# Mutating a nanobody against a Planctomycetota beta-hydroxyacyl-ACP dehydratase

The nanobody covered a surface built mostly from helices and loops, where leucines and isoleucines lay among acidic side chains. That surface belonged to a beta-hydroxyacyl-ACP dehydratase from Planctomycetota. All structures and binding effects described here came from computation, not measurement.

Target sequence: MNDSENDRWSLHRQASTGALQLDATDLEELLPIQRDRLLIDRVLALRPGMHAIAEKAVSAGPREQQFRGREEFTFPSTHAFSAMEQLSLVIMISELPLGQTIDVPALVSIASMNVSAELVEPGLLHLNVRSTGIVDIQEVEGEVLGFEGTVSVNGEDFVTATWHMKKGKP

Starting nanobody (VHH, 117 residues): QVQLQESGGGLVQPGGSLRLSCAASGSFIAFLPLGWYRQAPGKQRELVAAIRFSGSTEYADSVKGRFTISRDNAKNTVYLQMNSLKPEDTAVYYCTAKVSAKNKEYWGQGTQVTVSS

Computed backbone of the complex, before any changes:
């Protein structure tokens, strides 16, 4: 499958398609994450088990937990990765078993991560995450899936990563 | 609000067929794994069949080859075609959706299936 099909799917999400979309209320119901730790504002398109596009608005605001009460914008690359991890969990939900209680799917490892820039001003982040399929790891505990993704702003990559998630065991 | 409404139950002779339907409503219900459980008198609920958004399915061994689950995403409806029915299939059948990441389940009210001569 070449990238042109994915690009077309992405381009049609907002204009004409019946692509599955999720708002923040939906995400709160689907993810085991409190609202204040949710790093995704909405999912613009979801291809269950395969691919998702999401966005996160980040705005300037007084942020003071450090010793200085200055109005500084920050959105760390680790938060960008955590947002992609949350989106990979959204991708997995439709394919989790119905008939079994399982542990929450969880990050196994980060295979690669590249930070191209620091986000130093408010903006709209675009997350693009897809499953790369089952990964054969010598483990007896549940299936492992690979993921790859990017977070971009104004069309430029901020963070790119690959990682592994396990579906959790009964 | 997630809601599941079953229909199609009834009384049928052994060897007969029934088709159960489950109308699902809710903002994300069509995204979730959907399925059917059943509970016979004095027994625990057991999974009968499940179907994921991808169309992949799972079946209990006791119904494999006789029951078929399907879904119509345009109608947000899941179906259970039950063929070659046996007296041991007698139970209340429940439509179910599950958010497995939170271990949260949604259940319909149930529909009675009775197989007797």
């Amino acid at each position: 499958m070449n990238d042109s099909e994915n690009d077309r799917w992405s381009l049609h999400r907002q204009a004409s398609t019946g692509a599955l979309q999720l708002d923040a209320t939906d995400l709160e119901e689907l993810l085991p994450i409190q609202r204040d730790r949710l790093l995704i504002d909405r999912v613009l398109a979801l291809r269950p088990g395969m691919h998702a596009i999401a966005e996160k608005a980040v705005s300037a605001g007084p942020r003071e937990q450090q010793f200085r009460g200055r109005e500084e914008f920050t959105f760390p690359s680790t938060h960008a990765f955590s947002a992609m991890e949350q989106l990979s969990l959204v991708i997995m939900i439709s394919e989790l078993p119905l008939g079994q209680t399982i542990d929450v799917p969880a990050l196994v490892s980060i295979a690669s991560m590249n930070v191209s820039a620091e986000l130093v001003e408010p903006g709209l982040l675009h997350l693009n995450v897809r499953s790369t399929g089952i990964v054969d790891i010598q483990e007896v505990e549940g299936e492992v899936l690979g993921f790859e993704g990017t977070v971009s702003v104004n069309g430029e990559d901020f963070v790119t990563a690959t990682w592994h998630m396990k579906k959790g065991k009964p | 609000q997630v809601q599941l409404q079953e229909s199609g139950g009834g009384l049928v002779q052994p060897g007969g067929s029934l088709r159960l339907s489950c109308a699902a409503s809710g903002s994300f219900i069509a995204f979730l794994p959907l399925g059917w459980y059943r509970q016979a008198p004095g027994k625990q609920r057991e999974l009968v069949a499940a179907i994921r958004f991808s169309g992949s399915t799972e079946y209990a061994d006791s119904v494999k080859g006789r029951f078929t689950i399907s879904r119509d995403n345009a109608k947000n409806t899941v179906y259970l075609q039950m063929n070659s029915l046996k007296p041991e299939d007698t139970a209340v059948y429940y439509c179910t959706a599950k958010v497995s990441a939170k271990n949260k389940e949604y259940w319909g009210q149930g529909t009675q299936v009775t197989v007797s001569s």

Numbering is sequential along each chain and follows no antibody scheme. Every mutation was made in the binder, on the current lead, meaning the best design up to that point.

## 1. F28S, L34R, V99T

In CDR1, F28 rested against target D26, E29 and L30, and L34 grazed target L98. V99 in CDR3 contacted target L30. For the F28S/L34R/V99T variant, the interface was predicted to bind far worse, and the starting design stayed the lead. The candidate could not be placed reliably. Losing nonpolar cover over target L30 may have contributed, but no single mutation could be blamed.

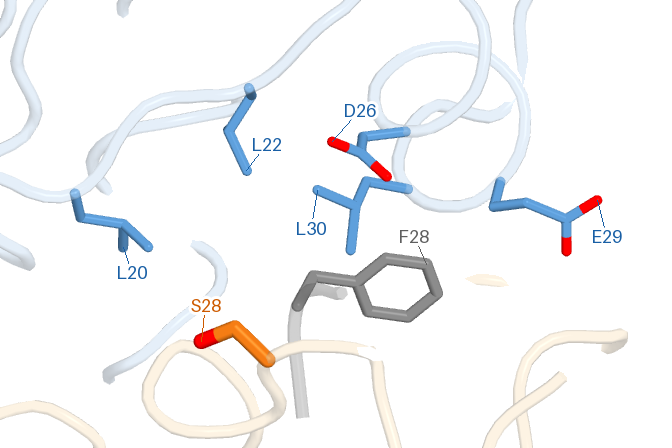
F28S laid onto the earlier pose, with the old side chain gray, the new one orange, and target residues, including D26, E29 and L30, blue. Only one of the repeated predictions is pictured each time, with dashes for its possible hydrogen bonds; some don't hold up in repeat predictions, and the text doesn't count them.

## 2. F31Y, R52K, A101S

F31 in CDR1 sat among target L20, L30, L46, P48, I93 and S94. R52 in CDR2 hydrogen-bonded to the target E95 backbone, and A101 in CDR3 lightly touched the region around target I93. Introducing F31Y, R52K and A101S decreased predicted affinity, so they were dropped.

Y31 hydrogen-bonded to target Q14 and the L20 backbone but left L30, I93 and S94. K52 formed a salt bridge with target E95, and S101 bonded to the target L30 backbone. The new polar contacts apparently did not make up for the disturbed packing.

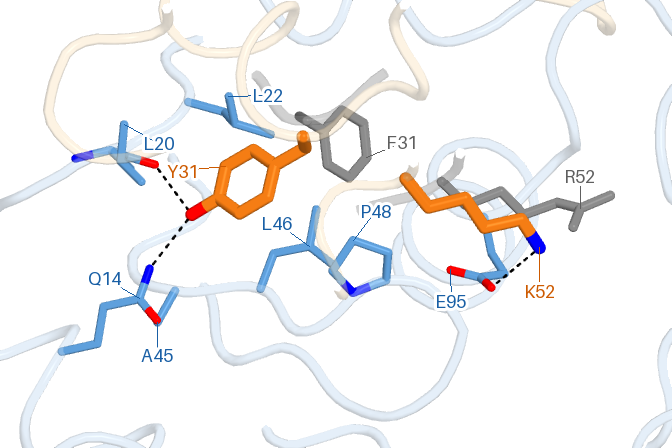
F31Y and R52K with target Q14, L20, L46, P48 and E95.

## 3. N103H

N103 in CDR3 only brushed target T101. The N103H variant was compared with the current lead, and its predicted binding was judged far worse. It was discarded. H103 made the same faint contact, so the site itself did not explain the drop. Elsewhere, binder F31, P33 and K98 lost interactions with target I93, S94 and L98, respectively.

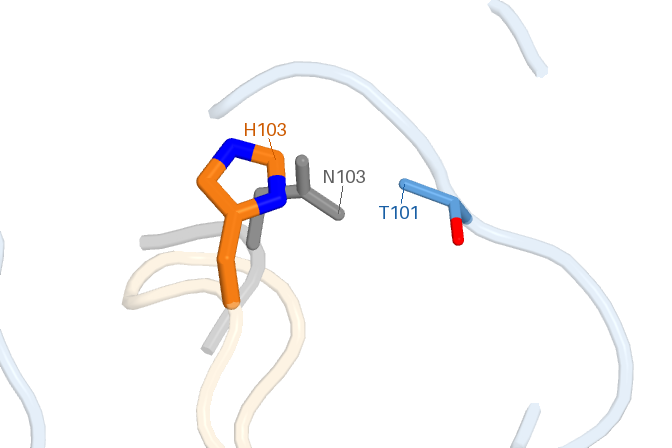
N103H beside target T101.

## 4. S100W

S100 in CDR3 lay against target L96 and I102 and hydrogen-bonded to the P97 backbone. For S100W, the computed call was weakened binding, and serine stayed. W100 kept those contacts and added target Q100 and T101, but binder F31, P33 and K102 each lost some packing. The bulky ring may have shifted the surrounding loops.

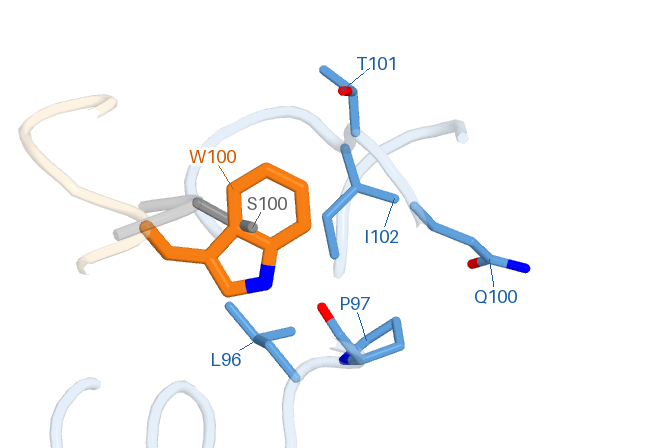
S100W with target L96, P97, Q100, T101 and I102.

## 5. V99N

V99 in CDR3 made a nonpolar contact with target L30. For the V99N variant, the modelled interface bound better, and it became the current lead. N99 hydrogen-bonded to the backbone of that same leucine. Its amide probably satisfied a backbone polar group, which a valine side chain cannot do.

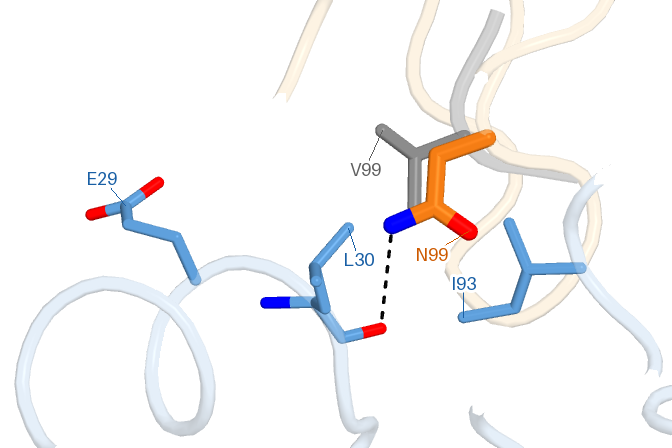
V99N with target E29, L30 and I93.

## 6. E58I

E58 in CDR2 skimmed target P97, L98 and G99. Introducing E58I lowered the expected affinity, and the lead kept its glutamate. I58 found no lasting contact with the target. A polar side chain probably suited the exposed backbone of this loop better than a branched hydrocarbon did.

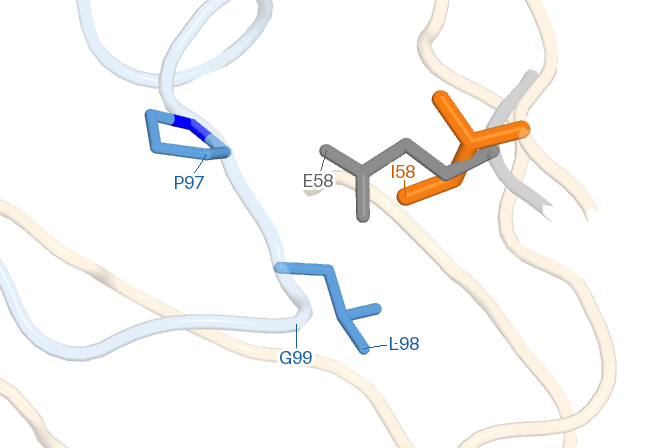
E58I with target P97, L98 and G99.

## 7. S56F

S56 in CDR2 had only a marginal contact with target E95. Against the current lead, the predicted binding of S56F was judged better, and it was carried forward with V99N. F56 itself had no consistent partner on the target, so any benefit was presumably indirect. Binder F31, L32 and L47 gained packing with target V90, L30 and L98, respectively, while other contacts were lost.

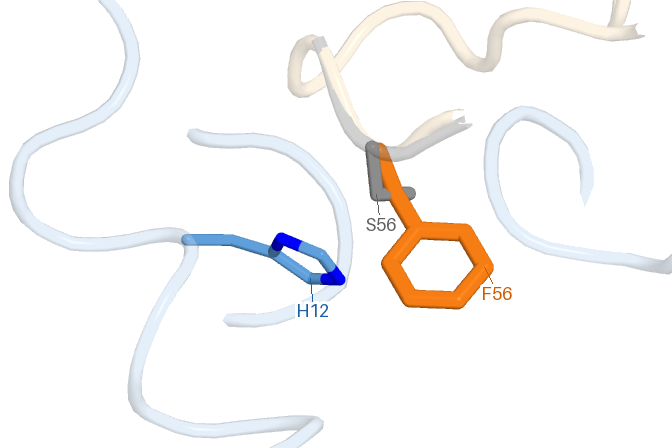
S56F with target H12, the old binder laid onto the new pose.

## 8. F31L, S54D, Y106F

F31 occupied the hydrophobic patch around target L30 and L46. S54 in CDR2 hydrogen-bonded to target E95 through both backbone and side chain, and Y106 in CDR3 grazed target E29. The computed call for F31L/S54D/Y106F was weakened binding, and none was kept.

L31 covered less of the patch, F106 made no stable contact, and D54 put a negative charge beside target E95. Repulsion in place of hydrogen bonding was a plausible cause, though it was not isolated.

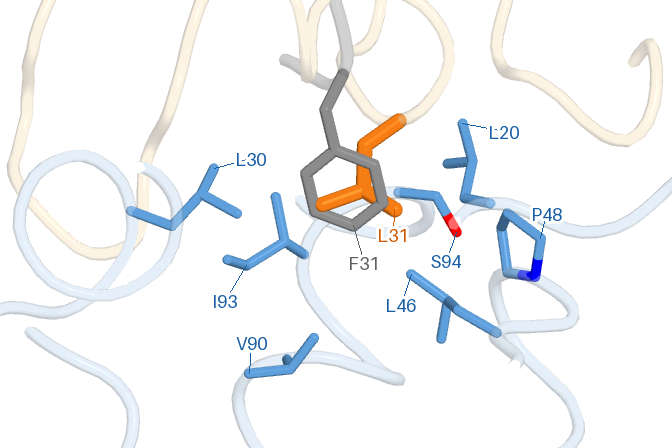
F31L with target L20, L30, L46, P48, V90, I93 and S94.

## 9. F28Y, P33K, G35Y

Within CDR1, F28 contacted target D26, E29 and L30, P33 met target S94, and G35 just reached target L98. For the F28Y/P33K/G35Y variant, the interface was predicted to bind much worse, and the lead stood. No dependable bound arrangement emerged. Every replacement was larger, so crowding was one possible reason.

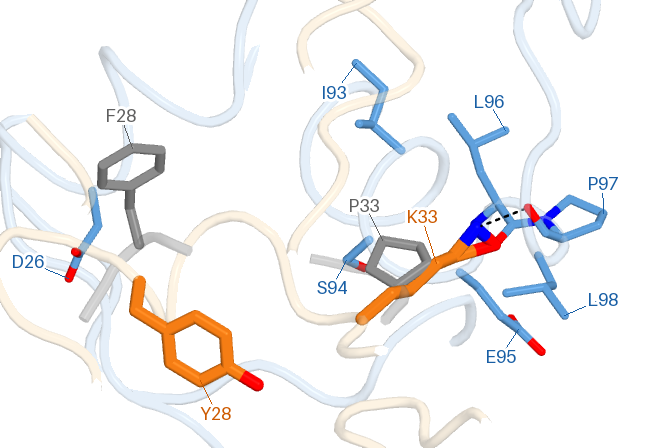
P33K and F28Y with target D26 and the stretch from I93 to L98.

## 10. A50T, S54T, K98R

A50 in CDR2 and K98 in CDR3 both leaned on target L98. K98 also hydrogen-bonded to target T101 and the Q100 backbone, while S54 held target E95. Introducing A50T, S54T and K98R sharply decreased predicted affinity, and the set was rejected.

T50 and R98 still met target L98, but R98 lost the Q100 bond and T54 lost the E95 bonds. These polar contacts seemed to need a geometry that even conservative replacements could upset.

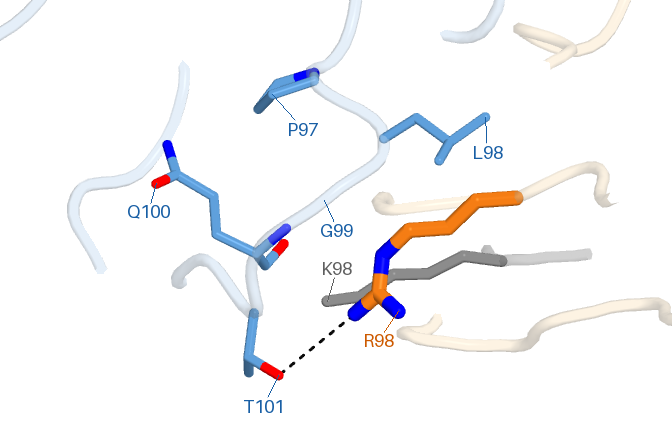
K98R with the target loop from P97 to T101.

## 11. S27A, S100R, A101N

S27 in CDR1 lightly touched target D26, S100 contacted target L96 and I102, and A101 met target L89 and I93. When S27A/S100R/A101N was compared with the current lead, its modelled binding was judged worse, and it was set aside.

A27 changed little. N101 bonded to the backbones of target L30 and L89, while R100 bonded to that of target L98 but left I102. Binder K98 lost its bonds to target Q100 and T101, so rearrangement of CDR3 may have outweighed the gains.

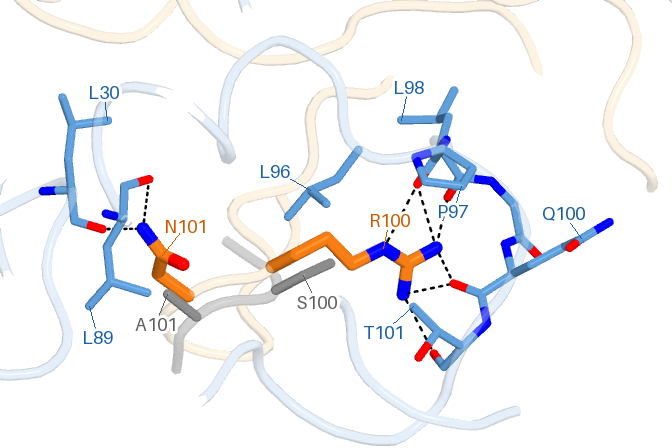
S100R and A101N with target L30, L89 and the loop from L96 to T101.

## 12. S54G

S54 lay against target H12 and P48 and hydrogen-bonded to E95. For S54G, the computed call was greatly weakened binding, and serine was retained. G54 kept only a faint contact with target P48. This lone mutation suggested that the E95 bonds mattered, in line with candidates 8 and 10, although glycine may also have loosened CDR2.

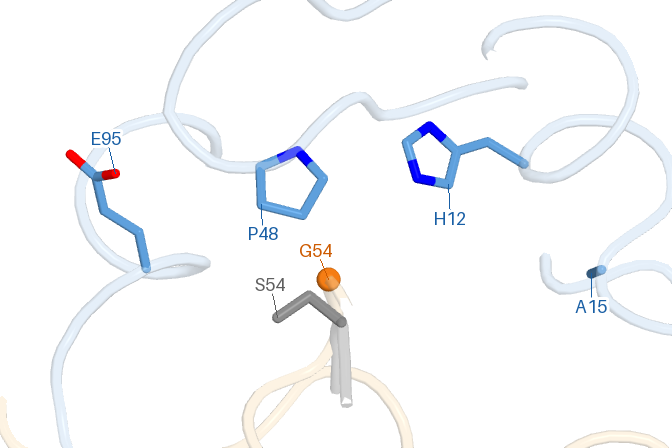
S54G with target H12, A15, P48 and E95.

## 13. A101L

A101 faced target L89 and I93. For the A101L variant, the interface was predicted to bind about the same, and the lead did not change. L101 additionally reached target P32, L96 and P105, while binder L32 and L47 lost contact with target L30 and L98, respectively. The site apparently had room for leucine, but filling it brought no net benefit.

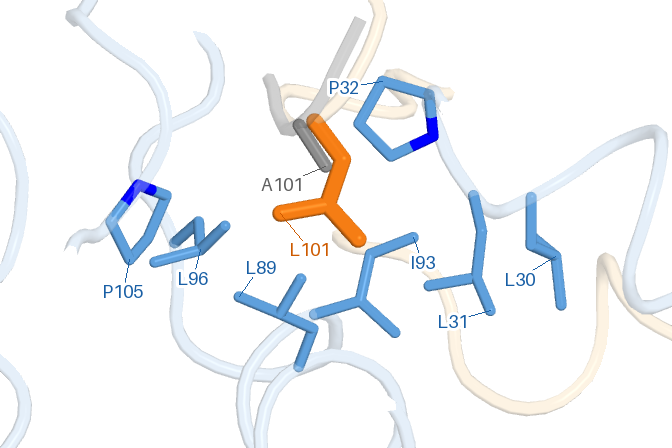
A101L with target P32, L89, I93, L96 and P105.

## 14. A30P, F56S, E105N

A30 in CDR1, F56 in CDR2 and E105 in CDR3 all lacked persistent target contacts. Introducing A30P, F56S and E105N increased predicted affinity. This candidate became the current lead, keeping V99N and returning position 56 to serine.

The new residues did not engage the target either, but binder F31, P33 and L47 picked up target P48, L98 and G99, respectively. Proline may have stiffened CDR1, and removing a negative charge may have suited the acidic surface. Neither idea was tested separately.

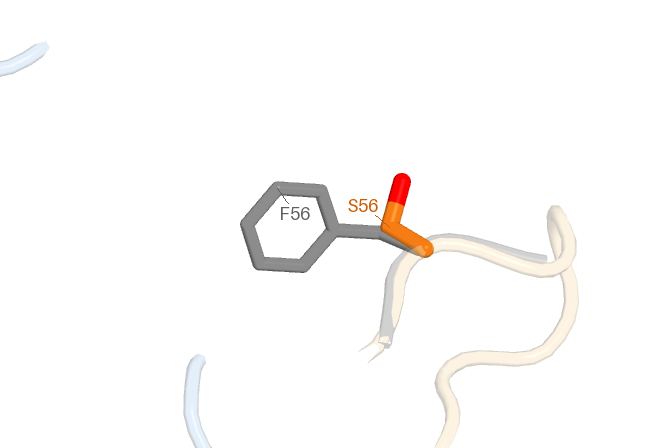
F56S, the old binder laid onto the new pose, with no target residue near enough to draw.

## 15. S54P, N99L, N103T

S54 hydrogen-bonded to target E95, N99 bonded to the target L30 backbone and touched I93, and N103 brushed target T101. Set against the current lead, S54P/N99L/N103T was judged far worse in predicted binding and was abandoned. Its placement was too uncertain for contacts to be read. Proline lacks serine's hydroxyl and backbone NH, and leucine lacks asparagine's amide, so lost hydrogen bonds were a reasonable guess.

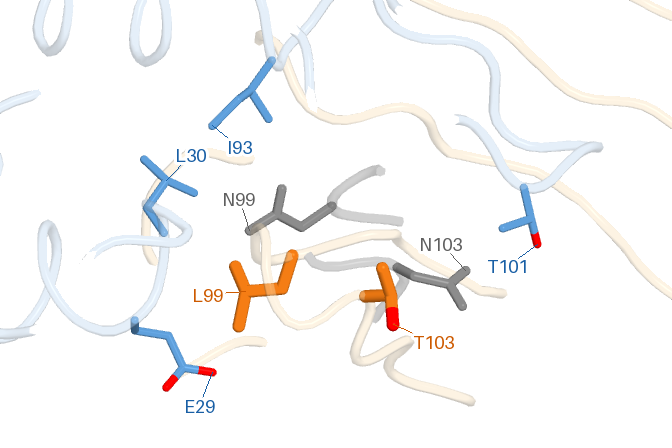
N99L and N103T laid onto the earlier pose, with target E29, L30, I93 and T101.

## 16. E58Y, K102N, Y106K

E58 now hydrogen-bonded to the backbones of target L98 and G99. K102 in CDR3 bonded to those of target E28 and E29 and stretched along L30, L31 and P32. Y106 bonded to target E29. The computed call for E58Y/K102N/Y106K was severely weakened binding, and the lead was kept. No trustworthy complex resulted, perhaps because polar anchors on both target segments were changed at once.

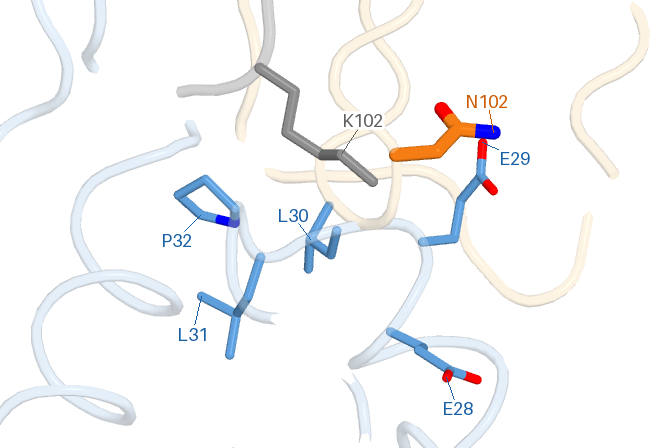
K102N laid onto the earlier pose, with target E28 through P32.

## 17. R52T

R52 lay against target E95 and bonded to its backbone, but also sat near the positive target K167. For the R52T variant, the modelled interface bound about equally well, and arginine stayed. T52 still touched and hydrogen-bonded to E95, although binder F53 lost its own bond there. Relief of charge repulsion may have balanced that loss.

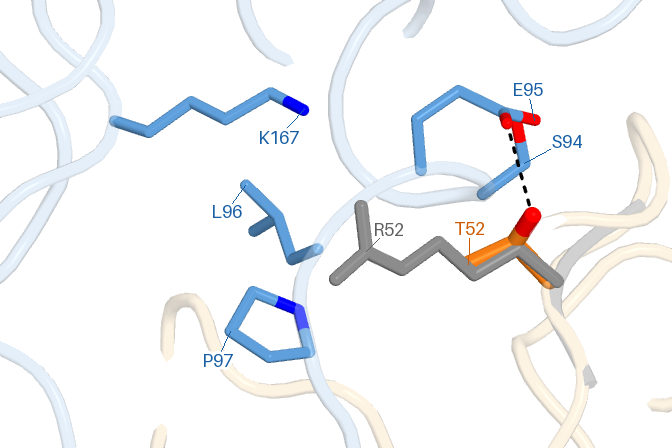
R52T with target S94, E95, L96, P97 and K167.

## 18. Y106S

Y106 hydrogen-bonded to target E29. Introducing Y106S reduced predicted affinity, and the mutation was not adopted. S106 held no regular contact, binder S27 lost its bond to target D26, and binder F28 came off target D26 and E29. Serine was probably too short to deliver its hydroxyl to this helix.

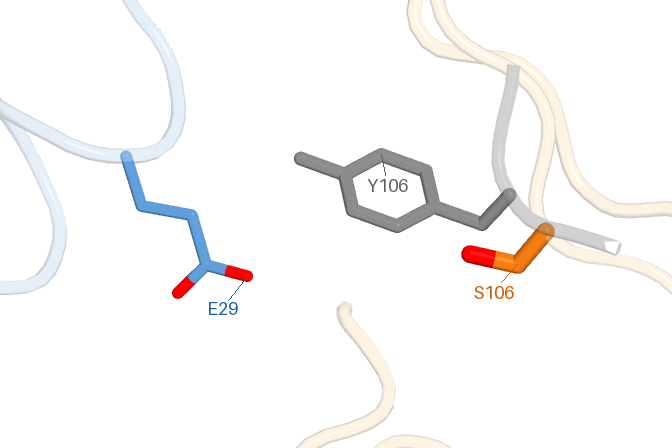
Y106S with target E29.

## The final design and what the target favored

The best design was candidate 14, which differed from the start by A30P, V99N and E105N. It was predicted to bind far better than the starting nanobody, and its interface was modelled with confidence.

Final sequence: QVQLQESGGGLVQPGGSLRLSCAASGSFIPFLPLGWYRQAPGKQRELVAAIRFSGSTEYADSVKGRFTISRDNAKNTVYLQMNSLKPEDTAVYYCTAKNSAKNKNYWGQGTQVTVSS

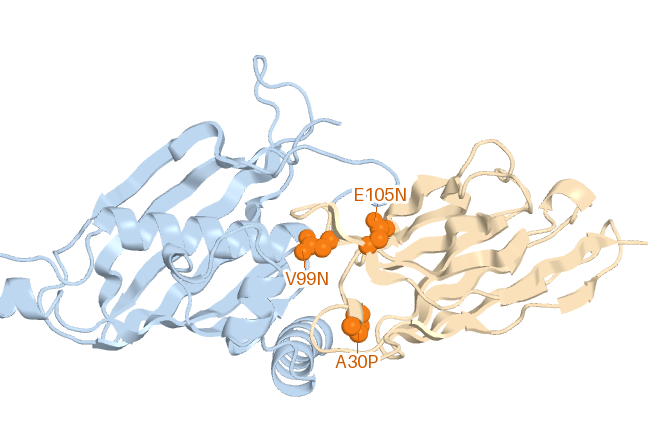
The whole final complex, with the target pale blue, the binder pale orange, and side chains that differ from the start as orange spheres.

The predictions favored nonpolar cover over the target's leucines. Binder F28 and F31 covered target L30, with F31 extending to L20, L46 and P48, while binder P33, Y37, A50, T96 and K98 surrounded target L98. Candidates that altered these positions fared worse, though always with other mutations present, and Y37 and T96 were never varied.

Around that packing, the predictions favored hydrogen-bonding side chains of suitable length. Single mutations supported serine at binder position 54 for target E95, asparagine at 99 for the target L30 backbone, tyrosine at 106 for target E29, and glutamate at 58 and a small serine at 100 beside the target loop around P97. Binder lysines 98 and 102 bonded to target backbone, and K104 paired with target E29, though their individual worth was not established. Asparagine was strongly preferred to histidine at 103, for unclear reasons. Binder P30 and N105 were favored only as part of a group, while position 52 tolerated threonine and 101 tolerated leucine.

The predictions argued against removing the serine at binder position 54, adding bulk at 100, making 58 hydrophobic or shortening 106, and more tentatively against placing an acid beside target E95. Extra contacts at one residue were no guarantee of better predicted binding, because they often came with losses elsewhere.